Target, a PqqD family protein from Micrococcaceae: MDKWYRPSGIAFELCEEAVYVLDLRDLQGDLRPRALQGPAAAIWLTLGTVDSPCPELDLVKSVAEEYGMELHEIEGPALDFLRDLESAGLAERMHA

Starting design, an 87-residue helical minibinder: LRRRRASFEERIRNMRRLLEVLARRVKDPEAKEYIKRLLDELSRAEEEYYRYVRENEEEKREALEEETDEILKDIFEFVLEIISAAL

Folding the sequences together gives this model.
């Protein structure tokens, strides 16, 4: 089972109803915050750290419970978002 | 959902790095001076945090973290406004 975590060096804060994420590791480029809302923000906030990564199933369950959805309704979209974060370098996987 | 924010230390470290970058990039001298004041405020909060940890003052540490939580959110919103104004 894959576990997911946020790498160090990424600043984020919950402001109003959105989580704003800014990658401090890429400070030589554009400072471009990413705004995450709803289920995307929930996924982001549930990610672990390198020392305590979060199991993929726990991430999906947590979001499903928060939004009153069944796992099969949200699992696909949630996994797609996790892979988008991975592709952007904002989340990393660890095999357990 | 209880898995929300980075630790106090991580939030302070990240905000300091961000403010230092902005202080170098912002041209407006009033904005630069305000950013320096924000950096000083973070340093004072960090000093109090470690003092309370060292002295085992758990209740004061928790109160400081709660107070600082709102300050950090306000600073981050300010940072987002500066970035949006096309640095």
């Amino acid at each position: 089972m894959d576990k997911w975590y946020r790498p160090s060096g990424i600043a984020f804060e919950l402001c109003e109803e959105a989580v704003y994420v800014l990658d401090l590791r890429d400070l030589q480029g554009d400072l471009r915050p990413r705004a995450l809302q709803g289920p995307a923000a929930a996924i982001w906030l549930t990610l672990g750290t390198v020392d305590s990564p979060c199991p993929e199933l726990d991430l999906v369950k947590s979001v499903a419970e928060e939004y009153g959805m069944e796992l099969h309704e949200i699992e696909g979209p949630a996994l797609d978002f996790l892979r988008d974060l991975e592709s952007a370098g904002l989340a990393e996987r660890m095999h357990a | 959902l209880r898995r929300r924010r980075a630790s106090f230390e991580e939030r302070i470290r990240n905000m300091r790095r961000l403010l230092e970058v902005l202080a170098r990039r912002v041209k407006d001298p009033e904005a630069k001076e305000y950013i320096k004041r924000l950096l000083d405020e973070l340093s004072r909060a960090e000093e109090e945090y470690y003092r309370y940890v060292r002295e085992n003052e758990e209740e004061k540490r928790e109160a400081l973290e709660e107070e600082t939580d709102e300050i950090l959110k306000d600073i981050f919103e300010f940072v987002l406004e500066i970035i949006s104004a096309a640095l």

The site spans the target's strands and neighboring loops, where Phe12, Tyr20, Leu22, Leu24, Leu31 and Pro33 offer a largely hydrophobic surface beside acidic Glu13. The binder covers it with helices 1 and 3 and its N-terminal loop. All structures are computed, and each outcome is a prediction drawn from them, not a measurement. Each round edits the baseline, the best design so far, and only edits that improve on it are carried forward.

## Round 1

L1I, R3Q and L80V lower predicted affinity. The binder's Leu1 and Arg3 only graze the target, whereas its Leu80 rests on target Tyr20 and Pro33. Valine may be too short to reach them, but the variant cannot be placed reliably.

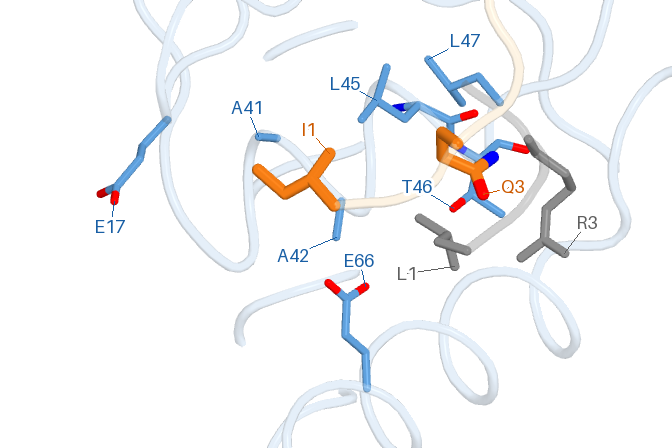
L1I and R3Q, overlaid on the baseline pose near target Leu45, Thr46 and Glu66, with old side chains gray, new ones orange and target residues blue. Dashes in these pictures mark polar contacts in a single prediction; only those that persist from model to model count as bonds in the text.

## Round 2

With L1S, N14M, R25T and I83K, the design ranks lower. No dependable pose emerges. Lysine plausibly suits target Leu22 and Leu31 less than isoleucine does, and threonine may miss the hydrogen bond that binder Arg25 makes to the target's Leu27 backbone.

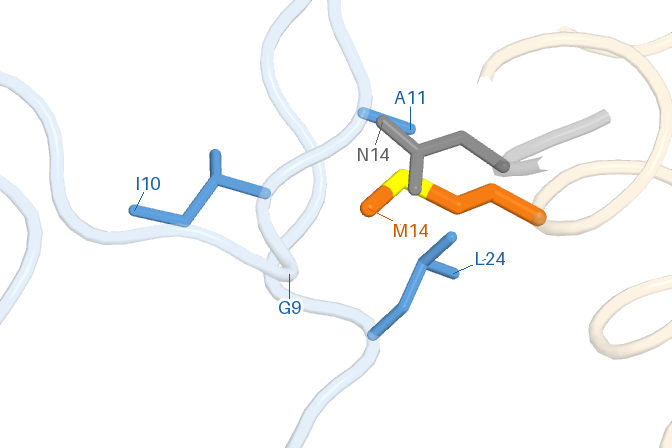
N14M beside target Ile10, Ala11 and Leu24.

## Round 3

R5P and L64F are predicted to be strongly beneficial, and both join the baseline. Neither original residue has a steady target contact. Binder Pro5 now brushes target Arg6 and Phe12, while binder Phe64 stays off the interface. Elsewhere, binder Lys73 gains a hydrogen bond to the target's Leu14 backbone. Proline restricts backbone motion and may steady the loop, but the two edits cannot be separated.

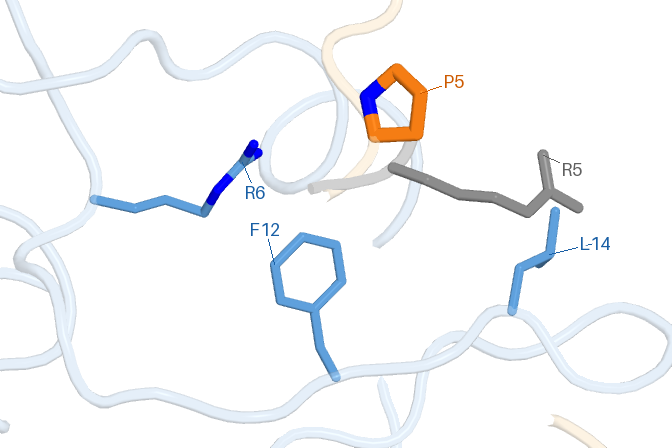
R5P with target Arg6, Phe12 and Leu14.

## Round 4

After N14D, V26M, F64E and D69G, predicted affinity is much lower. Binder Asp14 keeps asparagine's contacts with target Ala11 and Leu24, and the other edited positions have none, so direct contacts explain little. Binder Lys73 does lose its hydrogen bond, perhaps because glycine loosens helix 3.

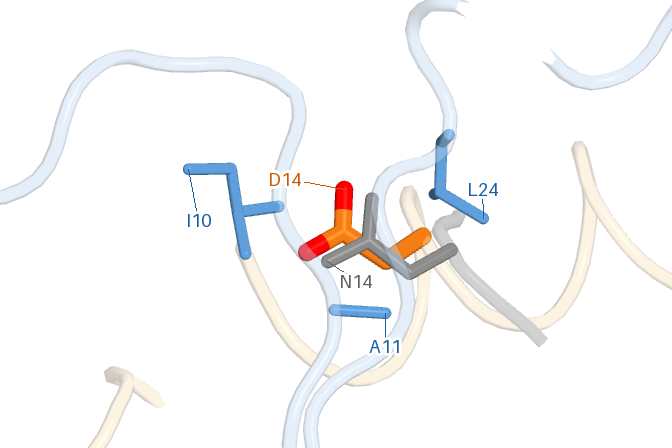
N14D against target Ile10, Ala11 and Leu24.

## Round 5

L1A, R17K, L22V and L80R raise predicted affinity, and all are kept. Binder Arg80 still lies against target Tyr20 and Pro33, and adds a hydrogen bond to that tyrosine. Binder Ala1 meets target Asp58 and bonds through its backbone to target Ser62, while binder Lys17 reaches target Leu27 as well as Leu24. Any of these additions could contribute.

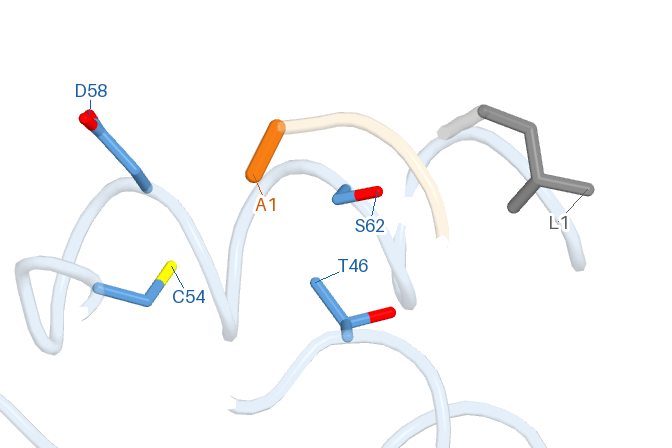
L1A near target Asp58 and Ser62, with the old binder overlaid on the new pose.

## Round 6

The pair A6G and E10S ranks far lower, with no trustworthy pose. In the baseline, binder Ala6 sits on target Phe12 and binder Glu10 skims target Ile10. Glycine removes a packing methyl group and may make the loop too flexible.

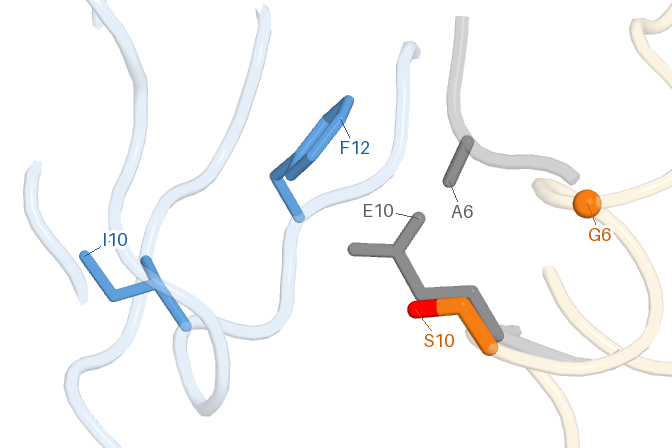
A6G and E10S, overlaid on the baseline pose by target Ile10 and Phe12.

## Round 7

S7F, R37E and R80M are predicted to be strongly deleterious. The variant's placement is uncertain. Of the replaced binder residues, only Arg80 steadily engages the target, and methionine is a poor substitute for its hydrogen bond to target Tyr20, which may explain part of the drop.

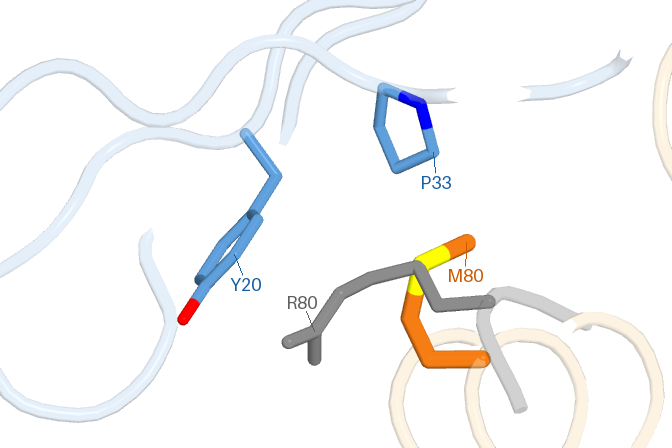
R80M beside target Tyr20 and Pro33.

## Round 8

R3F and N14G give much lower predicted affinity and no reliable complex. In the baseline, binder Arg3 forms a salt bridge with target Glu66, which phenylalanine cannot do. Binder Asn14 hydrogen-bonds to the target's Ile10 backbone; glycine removes its side chain and may also weaken helix 1.

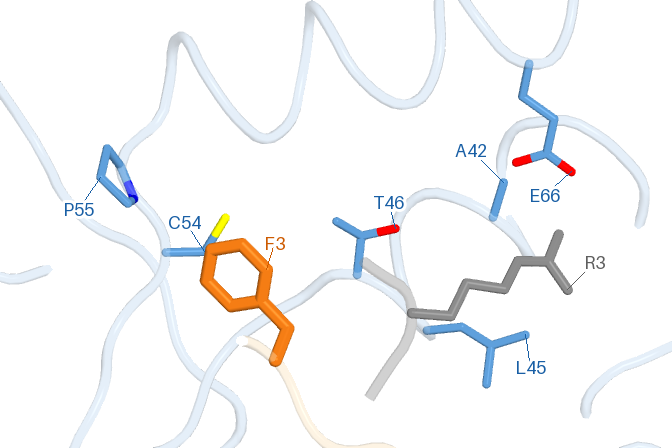
R3F, overlaid on the baseline pose near target Leu45 and Glu66.

## Round 9

With A1L, A6G, V79A and R80L, the design ranks far lower. Binder Leu80 retains target Pro33 but loses Tyr20. The binder's N-terminal loop also changes partners: Leu1 leaves target Asp58 and Ser62, Gly6 leaves target Phe12, and Arg4 loses its hydrogen bonds. A new salt bridge from binder Glu10 to target Arg6 apparently cannot compensate.

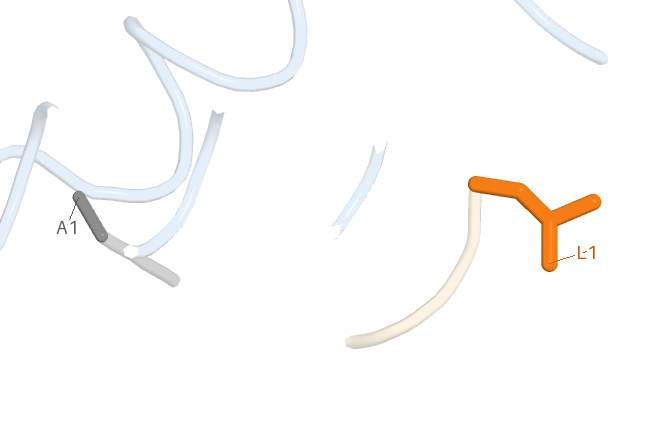
A1L, with the old binder overlaid on the new pose and no target residue close enough to draw.

## Round 10

S7F, E10S and A86H sharply lower predicted affinity and leave the pose unresolved. These binder positions offer only Glu10's light touch on target Ile10, so the contacts do not explain the result.

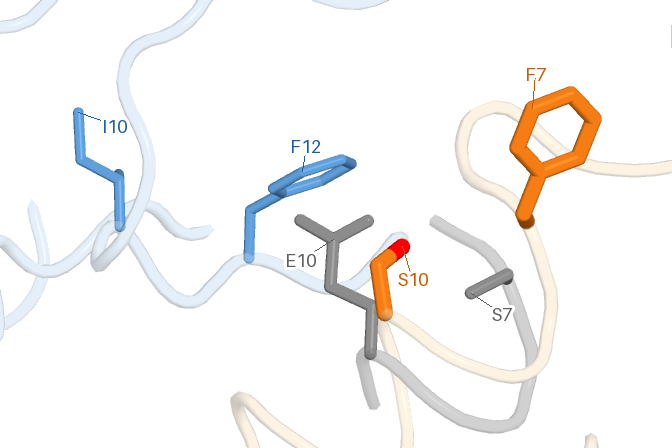
E10S and S7F near target Ile10 and Phe12.

## Round 11

A1G, E10D, V22T and I83M are predicted to be deleterious. Binder Gly1 keeps the backbone bond to target Ser62 but loses target Asp58. Binder Asp10 and Thr22 give up faint contacts, while Met83 still meets target Leu31. Small packing losses may add up.

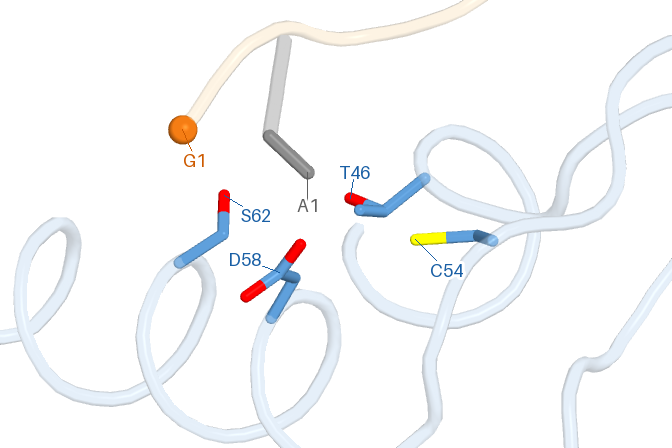
A1G beside target Asp58 and Ser62.

## Round 12

V22F with R25K ranks much lower. Both new side chains lie against target Leu31, but the hydrogen bonds from binder Arg25 to the backbone of target Leu27 and Gly29 disappear. Arginine's broad guanidinium group probably bridges this loop better than lysine's single amine, though the bulky phenylalanine could also matter.

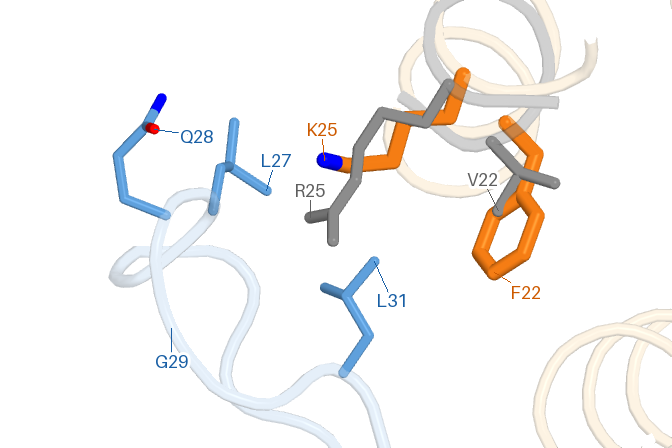
R25K and V22F at target Leu27, Gly29 and Leu31.

## Round 13

For A6S, R11N and N14K, predicted affinity is much lower. The model cannot settle on a placement. Neutral asparagine cannot preserve binder Arg11's salt bridge to target Glu13, and lysine may fit poorly against target Ala11 and Leu24.

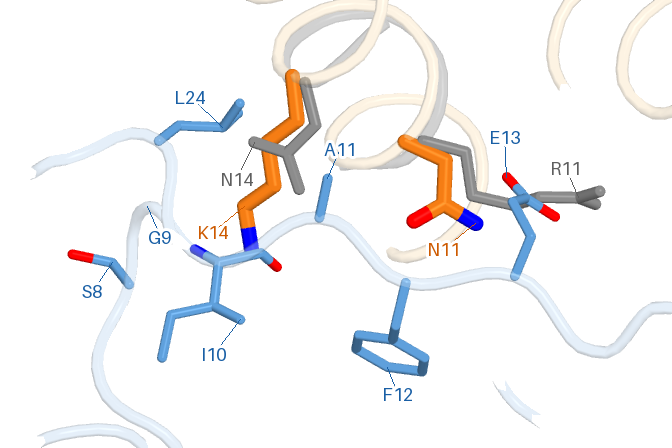
N14K and R11N, overlaid on the baseline pose near target Ala11, Glu13 and Leu24.

## Round 14

A6G, N14G and R80L rank lower. The glycines only skim target Phe12, Ala11 and Leu24, where side chains previously made firm contact. Binder Leu80 covers target Tyr20 and Pro33 but lacks arginine's hydrogen bond. Both the thinner packing and the missing bond are plausible costs.

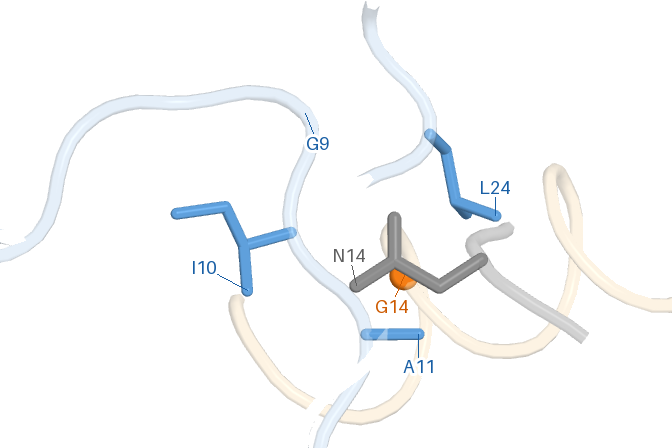
N14G beside target Ile10, Ala11 and Leu24.

## Round 15

R4A, F76M and R80Y are predicted to be beneficial and enter the baseline. Binder Tyr80 spreads across target Tyr20, Leu22, Pro33, Arg34 and Ala35, hydrogen-bonding to the backbone of the last two. A ring with a polar tip seems well suited to this mix of hydrophobic side chains and accessible backbone.

Flexible binder Met76 adds target Ala11 and Phe12 to its position's contacts with Glu13 and Tyr20. Binder Ala4 loses target Gly48 and Ser52 but keeps its backbone bonds to target Arg6 and Leu45. The broader packing of helix 3 probably outweighs the losses, although no edit is isolated.

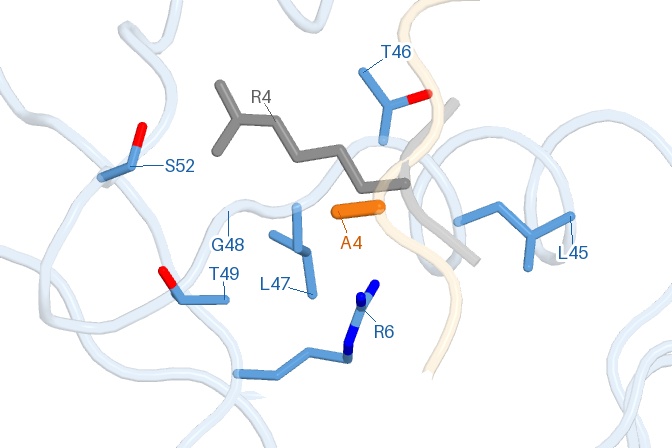
R4A among target Arg6, Leu45, Gly48 and Ser52.

## Round 16

A6M and V79A are predicted to be roughly neutral, so the baseline stands. Binder Met6 rests on target Phe12 as alanine does, and binder position 79 remains peripheral. Added contact between binder Met76 and target Leu22 may offset hydrogen bonds lost at binder Ala4 and Tyr80.

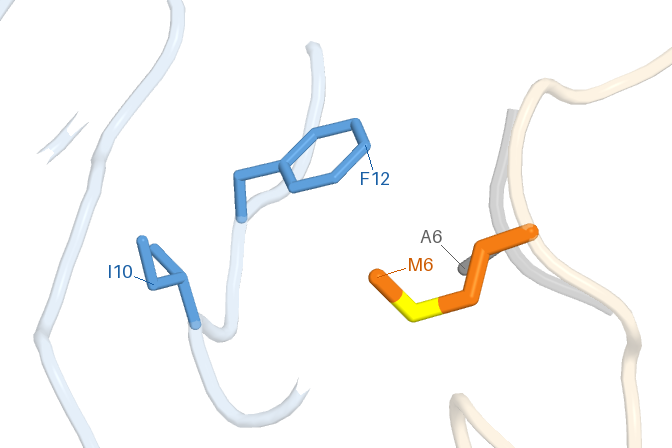
A6M next to target Ile10 and Phe12.

## Round 17

R2K, L18E and R25K leave predicted affinity much lower, without a credible pose. Binder Leu18 nestles against target Leu22 and Leu24, where burying glutamate's charge would likely be costly. Lysine may again forfeit binder Arg25's bonds to the target loop.

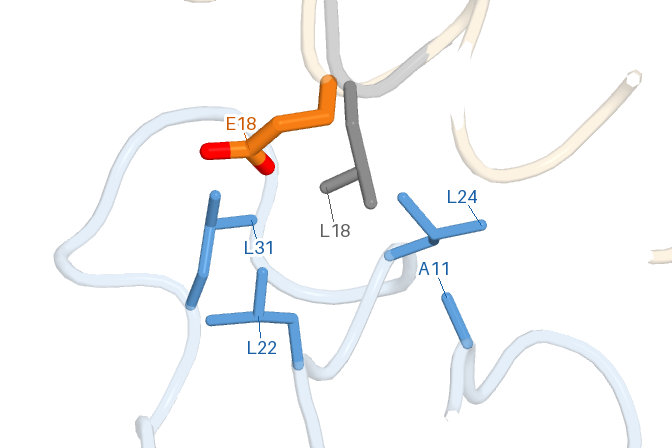
L18E, overlaid on the baseline pose by target Leu22 and Leu24.

## Round 18

The variant with R11H, V21F and L72K ranks far lower. Its position on the target is unclear. Histidine, shorter and mostly neutral, probably gives up the salt bridge to target Glu13, while phenylalanine may crowd target Leu27 and Leu31.

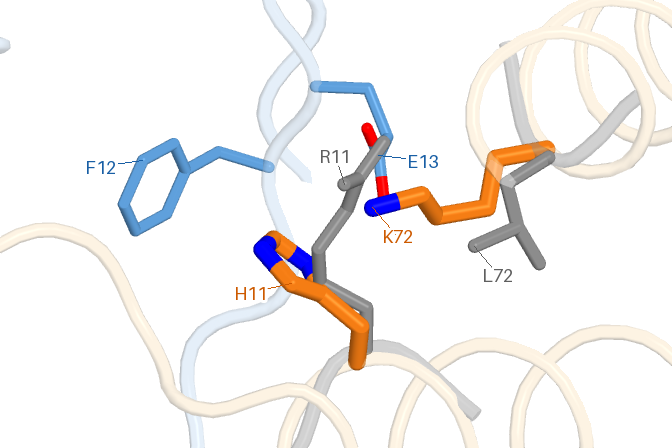
R11H and L72K, overlaid on the baseline pose near target Phe12 and Glu13.

## Round 19

R3K, K17A and Y80Q are predicted to be strongly deleterious, and no reliable pose shows why. Glutamine can hydrogen-bond but lacks the broad ring of binder Tyr80. The other edits may weaken contacts with target Glu66 and Leu24.

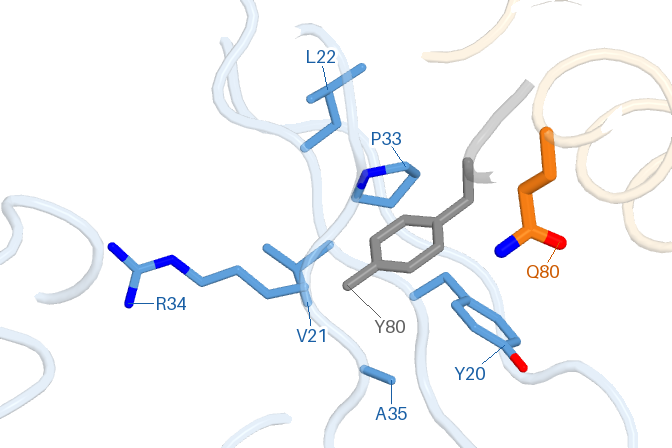
Y80Q among target Tyr20, Leu22, Pro33, Arg34 and Ala35.

## The resulting design

The best design comes from round 15 and ranks far higher than the start. It carries L1A, R4A, R5P, R17K, L22V, L64F, F76M and L80Y.

Final sequence: ARRAPASFEERIRNMRKLLEVVARRVKDPEAKEYIKRLLDELSRAEEEYYRYVRENEEEKREAFEEETDEILKDIMEFVYEIISAAL

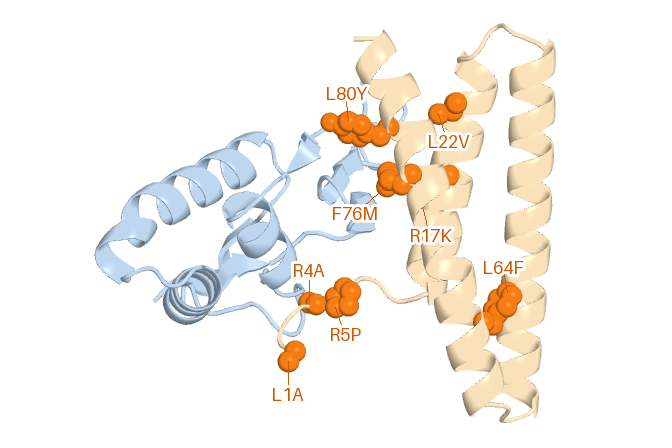
The final complex, with the target pale blue, the binder pale orange and side chains changed from the start as orange spheres.

The predictions favor a hydrophobic center, with binder Leu18, Met76 and Ile83 covering the target's strands and nearby leucines. At binder position 80, they favor a large side chain that both packs and hydrogen-bonds, as tyrosine does. Around that center, they favor binder arginines at 3 and 11 for target Glu66 and Glu13, and at 25 for the backbone of target Leu27 and Gly29. Binder Asn14 is worth preserving, as is a nonpolar side chain at binder position 6 against target Phe12.

They disfavor glycine at binder positions 6 and 14, charge at 18 and 83, and replacing those arginines, even with lysine. Because every round combines edits, these preferences remain inferences about predicted binding.